A glutamate on a helix is the landmark of this site, with heavy-chain side chains gathered around it. It belongs to our target, a VRR-NUC domain-containing protein from Bacteroidota, and the binder is an antibody Fv. Nothing here was made or assayed, so structures and outcomes alike are predictions.

The target reads: MKSLEGKLQTECFKWFRYAYPKYKKLFYAIPNGGSRNKIEAKNLKLQGVVPGVSDTCLAVPRNGYHGLYIEFKYGKNDLSDDQEEFLDEVKKQGYATAVVWTFDEFEKVITEYLK

The starting antibody reads: VH: EVQLVESGGGVVQPGGSLRLSCAASGFDFSLYYLSWIRQAPGKGLEWVSGIYSGRGKTYYRDSVKGRFTISRDNSRKTLYLQMNSLRAEDTAVYYCARGKSIFTNSAQFAYWGQGTTVTVSS VL: DIVMTQTPLSLPVTPGEPASISCRSNQDLEGFEGQSFLEWYLQKPGQSPRLLIYKTTNRYSGVPDRFSGSGAGTDFTLRISRVEAEDVGVYYCMQGYETSRTFGQGTKVDIK

This is the structural model for those sequences.
């Protein structure tokens, strides 16, 4: 299931870069998932990795928002408490947020945001 | 255009149950946070419950926790409120509400149904 | 819970004159750059509520510019610069800061 989230995310990035080439450098992944050994995970935390940070960010201000954070989910998975807390905190700071389970949802979110 | 239509209200005795429905159309239902808001006769507005987009985490006002269950069926574009162990103070018009955009996860309720009336009396 | 307190609860008005409604929270509603998550709604007689103002000062689409919102932190005001007959109804403030949303008690605006 988690490799399926990665596959979904890959498909979404391919489409985004095709549909919005002007913004290709401004839509990026925040690597905060995947397997890591305990030493690597501890070092990343000390280097500023924060639990619950969303998978991606679109650094384009639009419609009064500073940018857009998107969390990818697959199947029956839902937000963790850390992920929910992060989304709420960035909303209070003027960011838009979204959670998507499918490519169609991702496409609709991006299209609505960049109107 | 965007429509929200509540149904399922009625008269019920204390301790009874009702299930409210909100049929939605004109927007990408699964992407929106949705809420139930109620208004007792002659009283003000009171937020009851909310559900996040997608599969949706649920939130409730304290006075209904354990008695009410909010849910959504994204394929049928319908929001539900299952109300159990009803009390006289639950008597109200119940509104279904949607925010102004998919990015408003806190409220900004730009779209409201016409409401459905729940009366809890013996 | 965040408690929202409106004053006055009843506001008789004369058409053409200004009106103001106060809303106070027991907790700071500021998110960023002085932007507070405070909203205003109007419920006209026999109708569902409608959104007027969000994030303290932003008018929702279709809301006349005689409506304006102001305030910061814990103190907020809705102002109607020239009241019209169609403005009668009950006005509510609401906090959108915490997930458990709370409304003020409402202010009934009516023609004298």
């Amino acid at each position: 299931m988690k490799s399926l989230e990665g596959k979904l995310q890959t498909e979404c990035f391919k489409w985004f870069r095709y549909a919005y080439p002007k913004y290709k450098k401004l839509f990026y992944a925040i690597p905060n998932g995947g397997s890591r050994n305990k030493i690597e995970a501890k070092n990343l935390k000390l280097q500023g990795v924060v639990p619950g940070v969303s998978d991606t960010c679109l650094a384009v201000p639009r419609n009064g928002y500073h940018g857009l954070y998107i969390e990818f989910k697959y199947g029956k998975n839902d937000l963790s408490d850390d992920q929910e807390e992060f989304l709420d905190e960035v909303k209070k700071q003027g960011y838009a947020t979204a959670v998507v389970w499918t490519f169609d949802e991702f496409e609709k979110v991006i299209t609505e945001y960049l109107k | 255009e965007v429509q929200l239509v509540e149904s399922g209200g009625g008269v019920v005795q204390p301790g009874g149950s009702l299930r409210l429905s909100c049929a939605a159309s004109g927007f990408d239902f699964s992407l929106y946070y949705l809420s139930w808001i109620r208004q007792a006769p002659g009283k003000g507005l009171e937020w009851v419950s909310g559900i996040y987009s997608g599969r949706g985490k649920t939130y409730y006002r304290d006075s209904v926790k354990g008695r009410f269950t909010i849910s959504r069926d994204n394929s049928r574009k319908t929001l539900y409120l299952q109300m159990n162990s009803l009390r006289a103070e639950d008597t109200a018009v119940y509104y279904c509400a949607r925010g102004k955009s998919i990015f408003t996860n806190s409220a900004q309720f730009a779209y409201w149904g016409q409401g459905t009336t729940v009366t809890v009396s013996s | 819970d965040i408690v929202m307190t409106q004053t006055p609860l009843s506001l008789p008005v004369t058409p053409g004159e200004p009106a103001s409604i106060s809303c106070r929270s027991n907790q700071d509603l500021e998110g960023f750059e002085g932007q507070s998550f405070l909203e205003w709604y109007l419920q006209k007689p026999g109708q569902s509520p409608r959104l007027l103002i969000y994030k303290t000062t932003n008018r929702y689409s279709g809301v006349p510019d005689r409506f304006s919102g102001s305030g910061a932190g814990t103190d907020f005001t809705l102002r109607i610069s020239r009241v019209e007959a169609e403005d009668v109804g009950v006005y509510y403030c609401m906090q959108g800061y915490e997930t458990s949303r709370t409304f003020g008690q409402g202010t009934k605006v009516d023609i004298k």

Numbering runs sequentially along each chain. Antibody residues are marked heavy or light, and all others belong to the target. Each mutant is compared with the parent sequence, the best design so far.

Take light G31L+T99R. Light G31, in CDR-L1, hydrogen-bonds to Q93 through its backbone, while light T99, in CDR-L3, has no steady partner. Does predicted binding get worse or better? Worse, most likely. The arginine forms salt bridges with E84 and D88, and light F37 picks up K91, but the leucine loses the bond to Q93. Perhaps the loop needs glycine's flexibility, and that loss outweighs the new charge pairs.

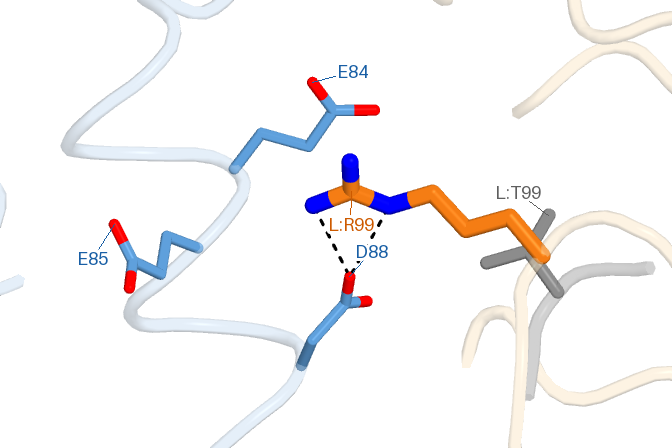
Light T99R near E84 and D88, with the old side chain gray, the new one orange and target residues blue. Here and below, any dashes link polar atoms that lie close in one sampled model; the text counts only contacts that most of the models share.

Now consider heavy Y52F+K57L+F103Y with light F37S. In CDR-H2, heavy Y52 rests on E84, and heavy K57 pairs with D81 and E84 and holds L79. Heavy F103, in CDR-H3, nestles among Y65, L68, A96, V109, E112 and Y113, and light F37 leans on K92. Is this change predicted to be neutral? No, it's very detrimental. No reliable binding position emerges. Removing a positive charge from an acidic patch could contribute, but we cannot separate the replacements.

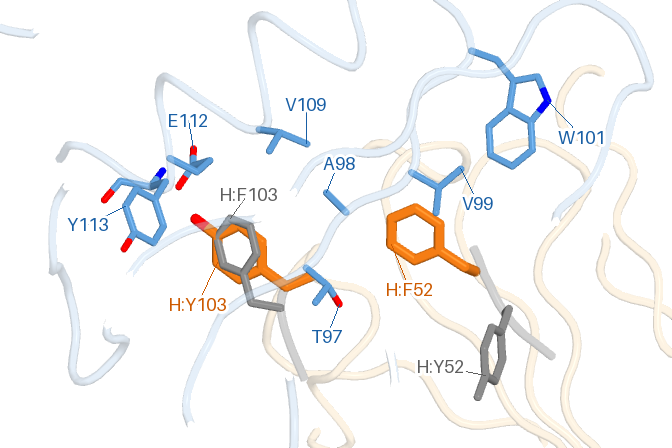
Heavy F103Y and Y52F, with target residues including W101, V109, E112 and Y113.

Heavy Y59 hydrogen-bonds to E84 and lies against it, while heavy I102 touches V109 and E112 on another helix. Tighter or looser predicted binding after heavy Y59M+I102Y? Much looser. The antibody has no convincing placement. Methionine cannot supply the tyrosine's hydroxyl, and a ring may be too bulky where isoleucine sat.

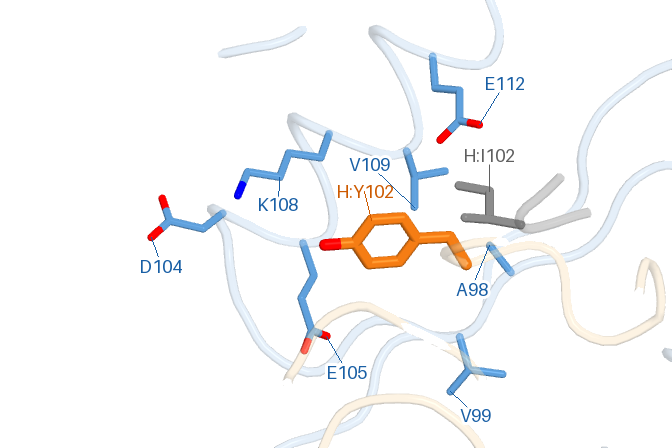
Heavy I102Y, with E105, K108, V109 and E112.

In CDR-H1, heavy L31 lies against E105, K108 and V109, and heavy F103 occupies its largely hydrophobic pocket. Is the modelled interaction likely to be reinforced by heavy L31I+F103N? No, likely undermined, and badly. The arrangement of the complex becomes uncertain. A small, polar asparagine seems a poor substitute for the ring, though isoleucine's different branching may matter too.

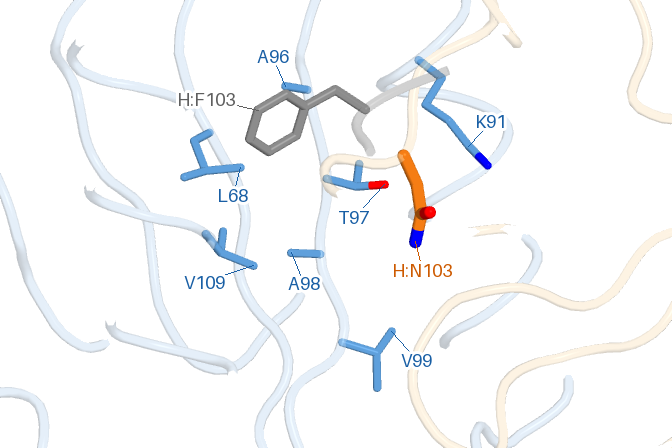
Heavy F103N, with L68, A96 and V109 among the residues drawn.

What about heavy Y59N+F103Y, which alters both the tyrosine bonded to E84 and the ring beside L68 and A96? Is binding expected to get worse or better? Far worse, most likely. Again there is no trustworthy placement. Asparagine may be too short to reach E84, and the added hydroxyl may sit uneasily in the pocket.

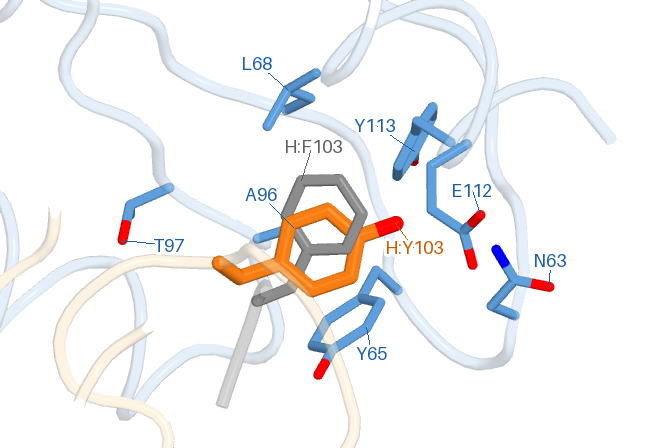
Heavy F103Y, with Y65, L68, A96, E112 and Y113.

Heavy Y52R+K57R+F103L+N105S changes two of E84's neighbors, the pocket ring, and a CDR-H3 asparagine that touches K91. Is it neutral as far as predicted binding goes? No, it's strongly detrimental. The antibody finds no dependable position. Leucine keeps the hydrophobic character but not the broad, flat face, which is one possible cause among several.

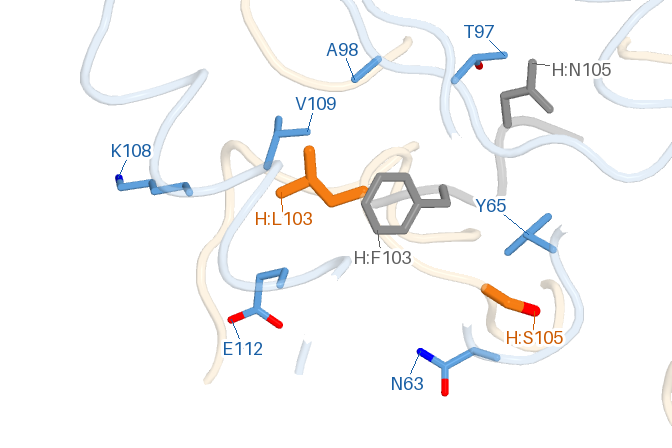
Heavy F103L and N105S, with target residues including Y65, T97, V109 and E112.

Heavy R55 rests on K76 in a target loop, and light Y97 rests on K92. Should we expect tighter or looser binding after heavy R55M with light Y97E? Much looser. A glutamate near a lysine sounds attractive, yet no credible complex results. The tyrosine's packing surface or the arginine's polar tip may be what is missed.

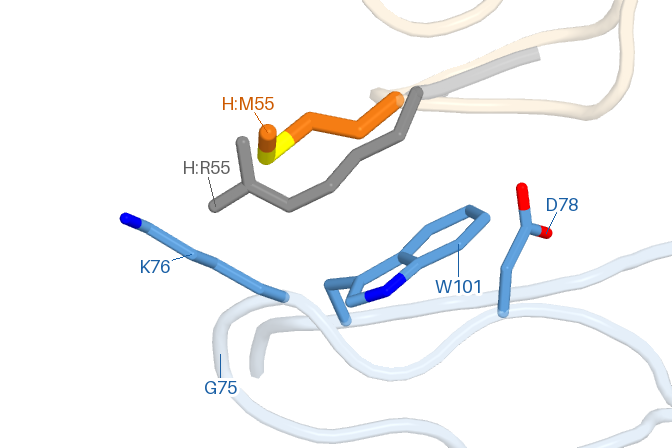
Heavy R55M, with G75, K76, D78 and W101.

Return to heavy Y52, against E84, and heavy N105, against K91. Is the modelled interaction likely to be reinforced by heavy Y52R+N105T? Yes, likely reinforced. The arginine settles on L79, the threonine only grazes K91, and heavy K57 loses its hydrogen bond to the L79 backbone. Those contacts hardly explain the gain, although positive charge may suit this acidic neighborhood. Y52R also appeared in a much poorer mutant, so its company matters. This pair joins the parent sequence.

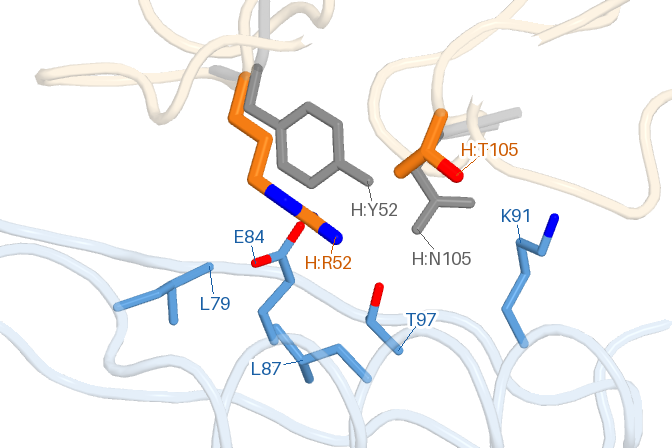
Heavy Y52R and N105T, with L79, E84, L87 and K91.

Next is heavy A107G with light Y60F+T99R+R101L. Heavy A107 and light Y60 have no steady target contact, light T99 just brushes D88, and light R101 sits near the like-charged K91. Does predicted binding get worse or better? Better, most likely. Light R99 bridges to E84 and D88, while light L101 has no steady partner. Light F32 gains a backbone-to-backbone hydrogen bond with K92, and light F37 reaches K91. Adding attraction and removing repulsion plausibly help, this time with light G31 intact, but no replacement is isolated. All four enter the parent sequence.

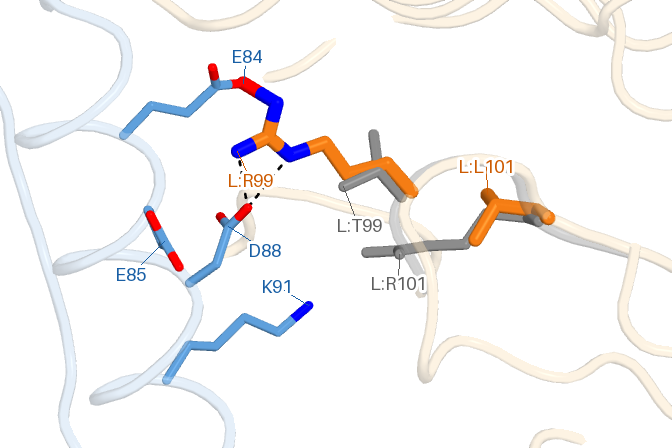
Light T99R and R101L, with E84, D88 and K91.

Consider heavy F103Y with light G31K+F32V+G96F. Besides the pocket ring, this alters light G31, bonded to Q93, light G96, which skims K91, and light F32, which covers H66, Q93 and G94 and bonds to K92. Is the predicted effect neutral? No, it's heavily detrimental. The tyrosine keeps most pocket contacts but loses V109, and light F96 makes a backbone hydrogen bond to K91. However, light K31 drops the Q93 bond, and light V32 retains only Q93. The weakened CDR-L1 grip probably accounts for some of the loss.

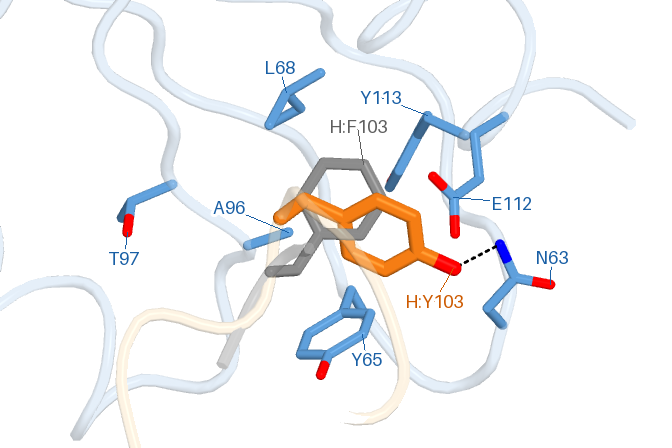
Heavy F103Y, with Y65, L68, A96, E112 and Y113.

Heavy G56 lightly touches D78, heavy I102 sits on V109 and E112, light G31 bonds to Q93, and light R99 bridges to E84 and D88. Tighter or looser in the model after heavy G56F+I102F with light G31I+R99H? Much looser. Heavy F56 packs against K76 and D78, heavy F102 keeps the isoleucine's partners, and light I31 meets K92. But the histidine, though bonded to D88, forms no salt bridge, and backbone hydrogen bonds to Q93, D78 and K92 disappear. Extra packing apparently cannot repay those polar losses.

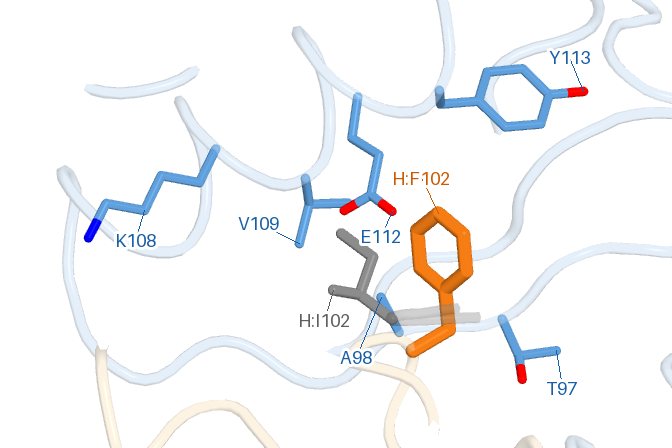
Heavy I102F, with K108, V109, E112 and Y113.

Heavy L31 now rests on E105 and K108, and heavy F103 is in its pocket. Heavy S53 and light G96 make only glancing contact with W101 and K91, respectively. Is the modelled interaction likely to be reinforced by heavy L31P+S53G+F103P with light G96S? No, likely severely undermined. The placement becomes unreliable. Prolines restrict the backbone and may distort both loops, besides removing hydrophobic surface.

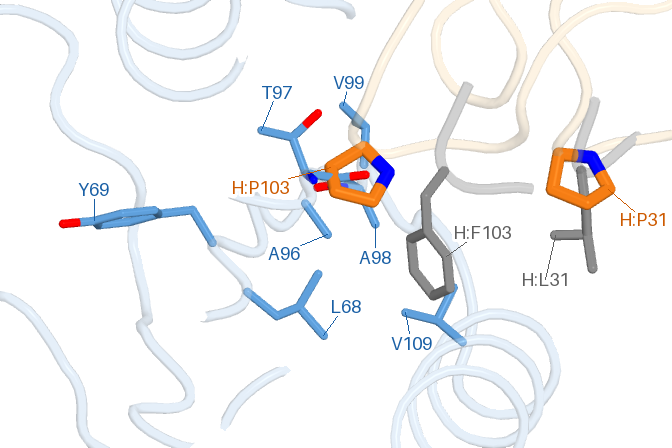
Heavy F103P and L31P, with residues including L68, A96 and V109, the mutant laid onto the parent's pose.

Heavy S101P+F103M changes a serine that grazes Y65, along with the pocket ring. Is binding expected to get worse or better? Far worse, most likely. The proline meets E112, and the methionine touches Y65, K91 and A96 and makes a backbone bond with T97, but it abandons L68, V109, E112 and Y113. Despite some new contacts nearby, heavy L31 loses E105, light G31 loses Q93, and heavy R52 loses a salt bridge it makes with D88 in the parent sequence. Reshaping CDR-H3 seems to disturb the wider interface.

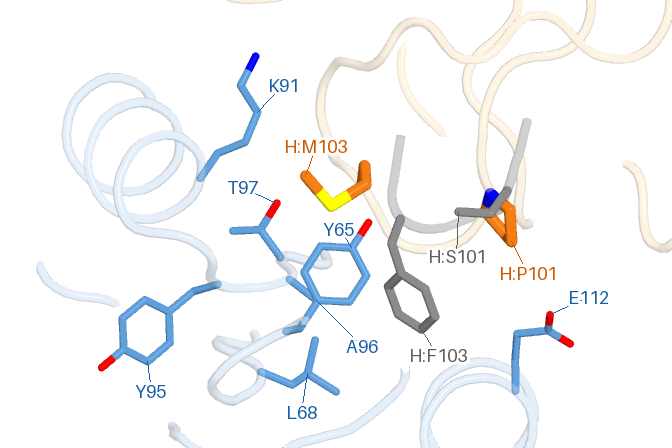
Heavy F103M and S101P, with Y65, L68, K91, A96, T97 and E112.

Try heavy L31R+S53W with light F32N+F37Q. Heavy L31 lies on E105 and K108, heavy S53 brushes W101, light F32 spans H66, Q93 and G94 and bonds to K92, and light F37 covers K91 and K92. Is this neutral for predicted binding? No, it's very detrimental. The antibody shifts. Heavy R31 pairs with E105, heavy W53 packs against L79, V99 and W101, heavy R52 trades L79 for D78 and E84, and light Q37 bonds to the K91 backbone. Yet light N32 scarcely reaches H66, and heavy D28 loses its salt bridge to K108. The new contacts seem not to compensate for the lost aromatic packing and the displacement.

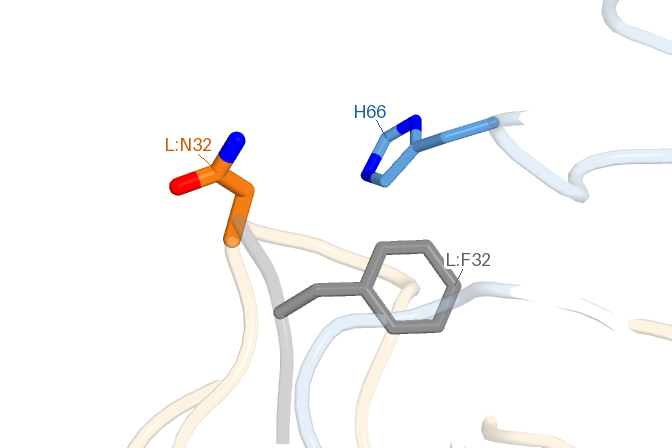
Light F32N beside H66, with the old binder laid onto the new pose.

In the parent sequence, heavy R55 hydrogen-bonds to the G75 backbone and lies on K76 and W101, while light G31 bonds to Q93. Tighter or looser predicted binding after heavy R55P with light G31L? Looser. The proline keeps only W101, the leucine exchanges the Q93 bond for packing on K92, and light F37 loses K92. Both replacements give up a hydrogen bond, so either may be responsible.

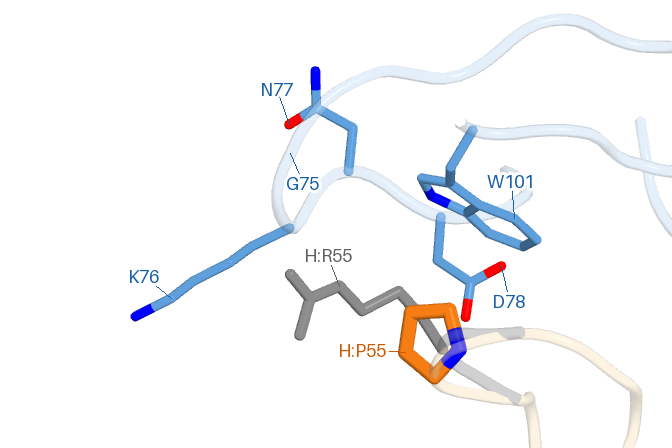
Heavy R55P, with G75, K76 and W101.

The best design therefore carries heavy Y52R+N105T+A107G and light Y60F+T99R+R101L. It is predicted to bind far better than the start, with a confidently modelled interface.

Its sequence is: VH: EVQLVESGGGVVQPGGSLRLSCAASGFDFSLYYLSWIRQAPGKGLEWVSGIRSGRGKTYYRDSVKGRFTISRDNSRKTLYLQMNSLRAEDTAVYYCARGKSIFTTSGQFAYWGQGTTVTVSS VL: DIVMTQTPLSLPVTPGEPASISCRSNQDLEGFEGQSFLEWYLQKPGQSPRLLIYKTTNRFSGVPDRFSGSGAGTDFTLRISRVEAEDVGVYYCMQGYERSLTFGQGTKVDIK

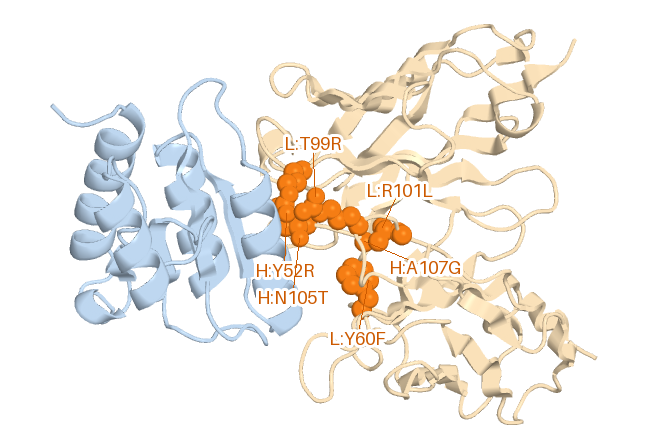
The final complex, target pale blue and antibody pale orange, with side chains that differ from the start as orange spheres.

So what does this target want? The predictions favor positive side chains at heavy 52, heavy 57 and light 99, facing the acidic D81, E84 and D88, with heavy Y59 hydrogen-bonding to E84. They favor phenylalanine at heavy 103 for the pocket around L68, A96 and Y113, and aliphatic residues at heavy 31 and 102 along the adjoining helix. At the edges, heavy D28 pairs with K108, and heavy R55 holds the loop at G75 and K76. The stretch from K91 to G94 appears to suit the aromatic light F32, F37 and Y97, with glycine at light 31 keeping its backbone bond to Q93.

The predictions discourage a positive charge at light 101 beside K91, prolines in the contacting heavy loops, and trading aromatic packing or backbone hydrogen bonds for contacts elsewhere. Every mutant that replaced heavy F103 or light G31 fared worse, but replacements always came in groups, so these preferences remain inferences.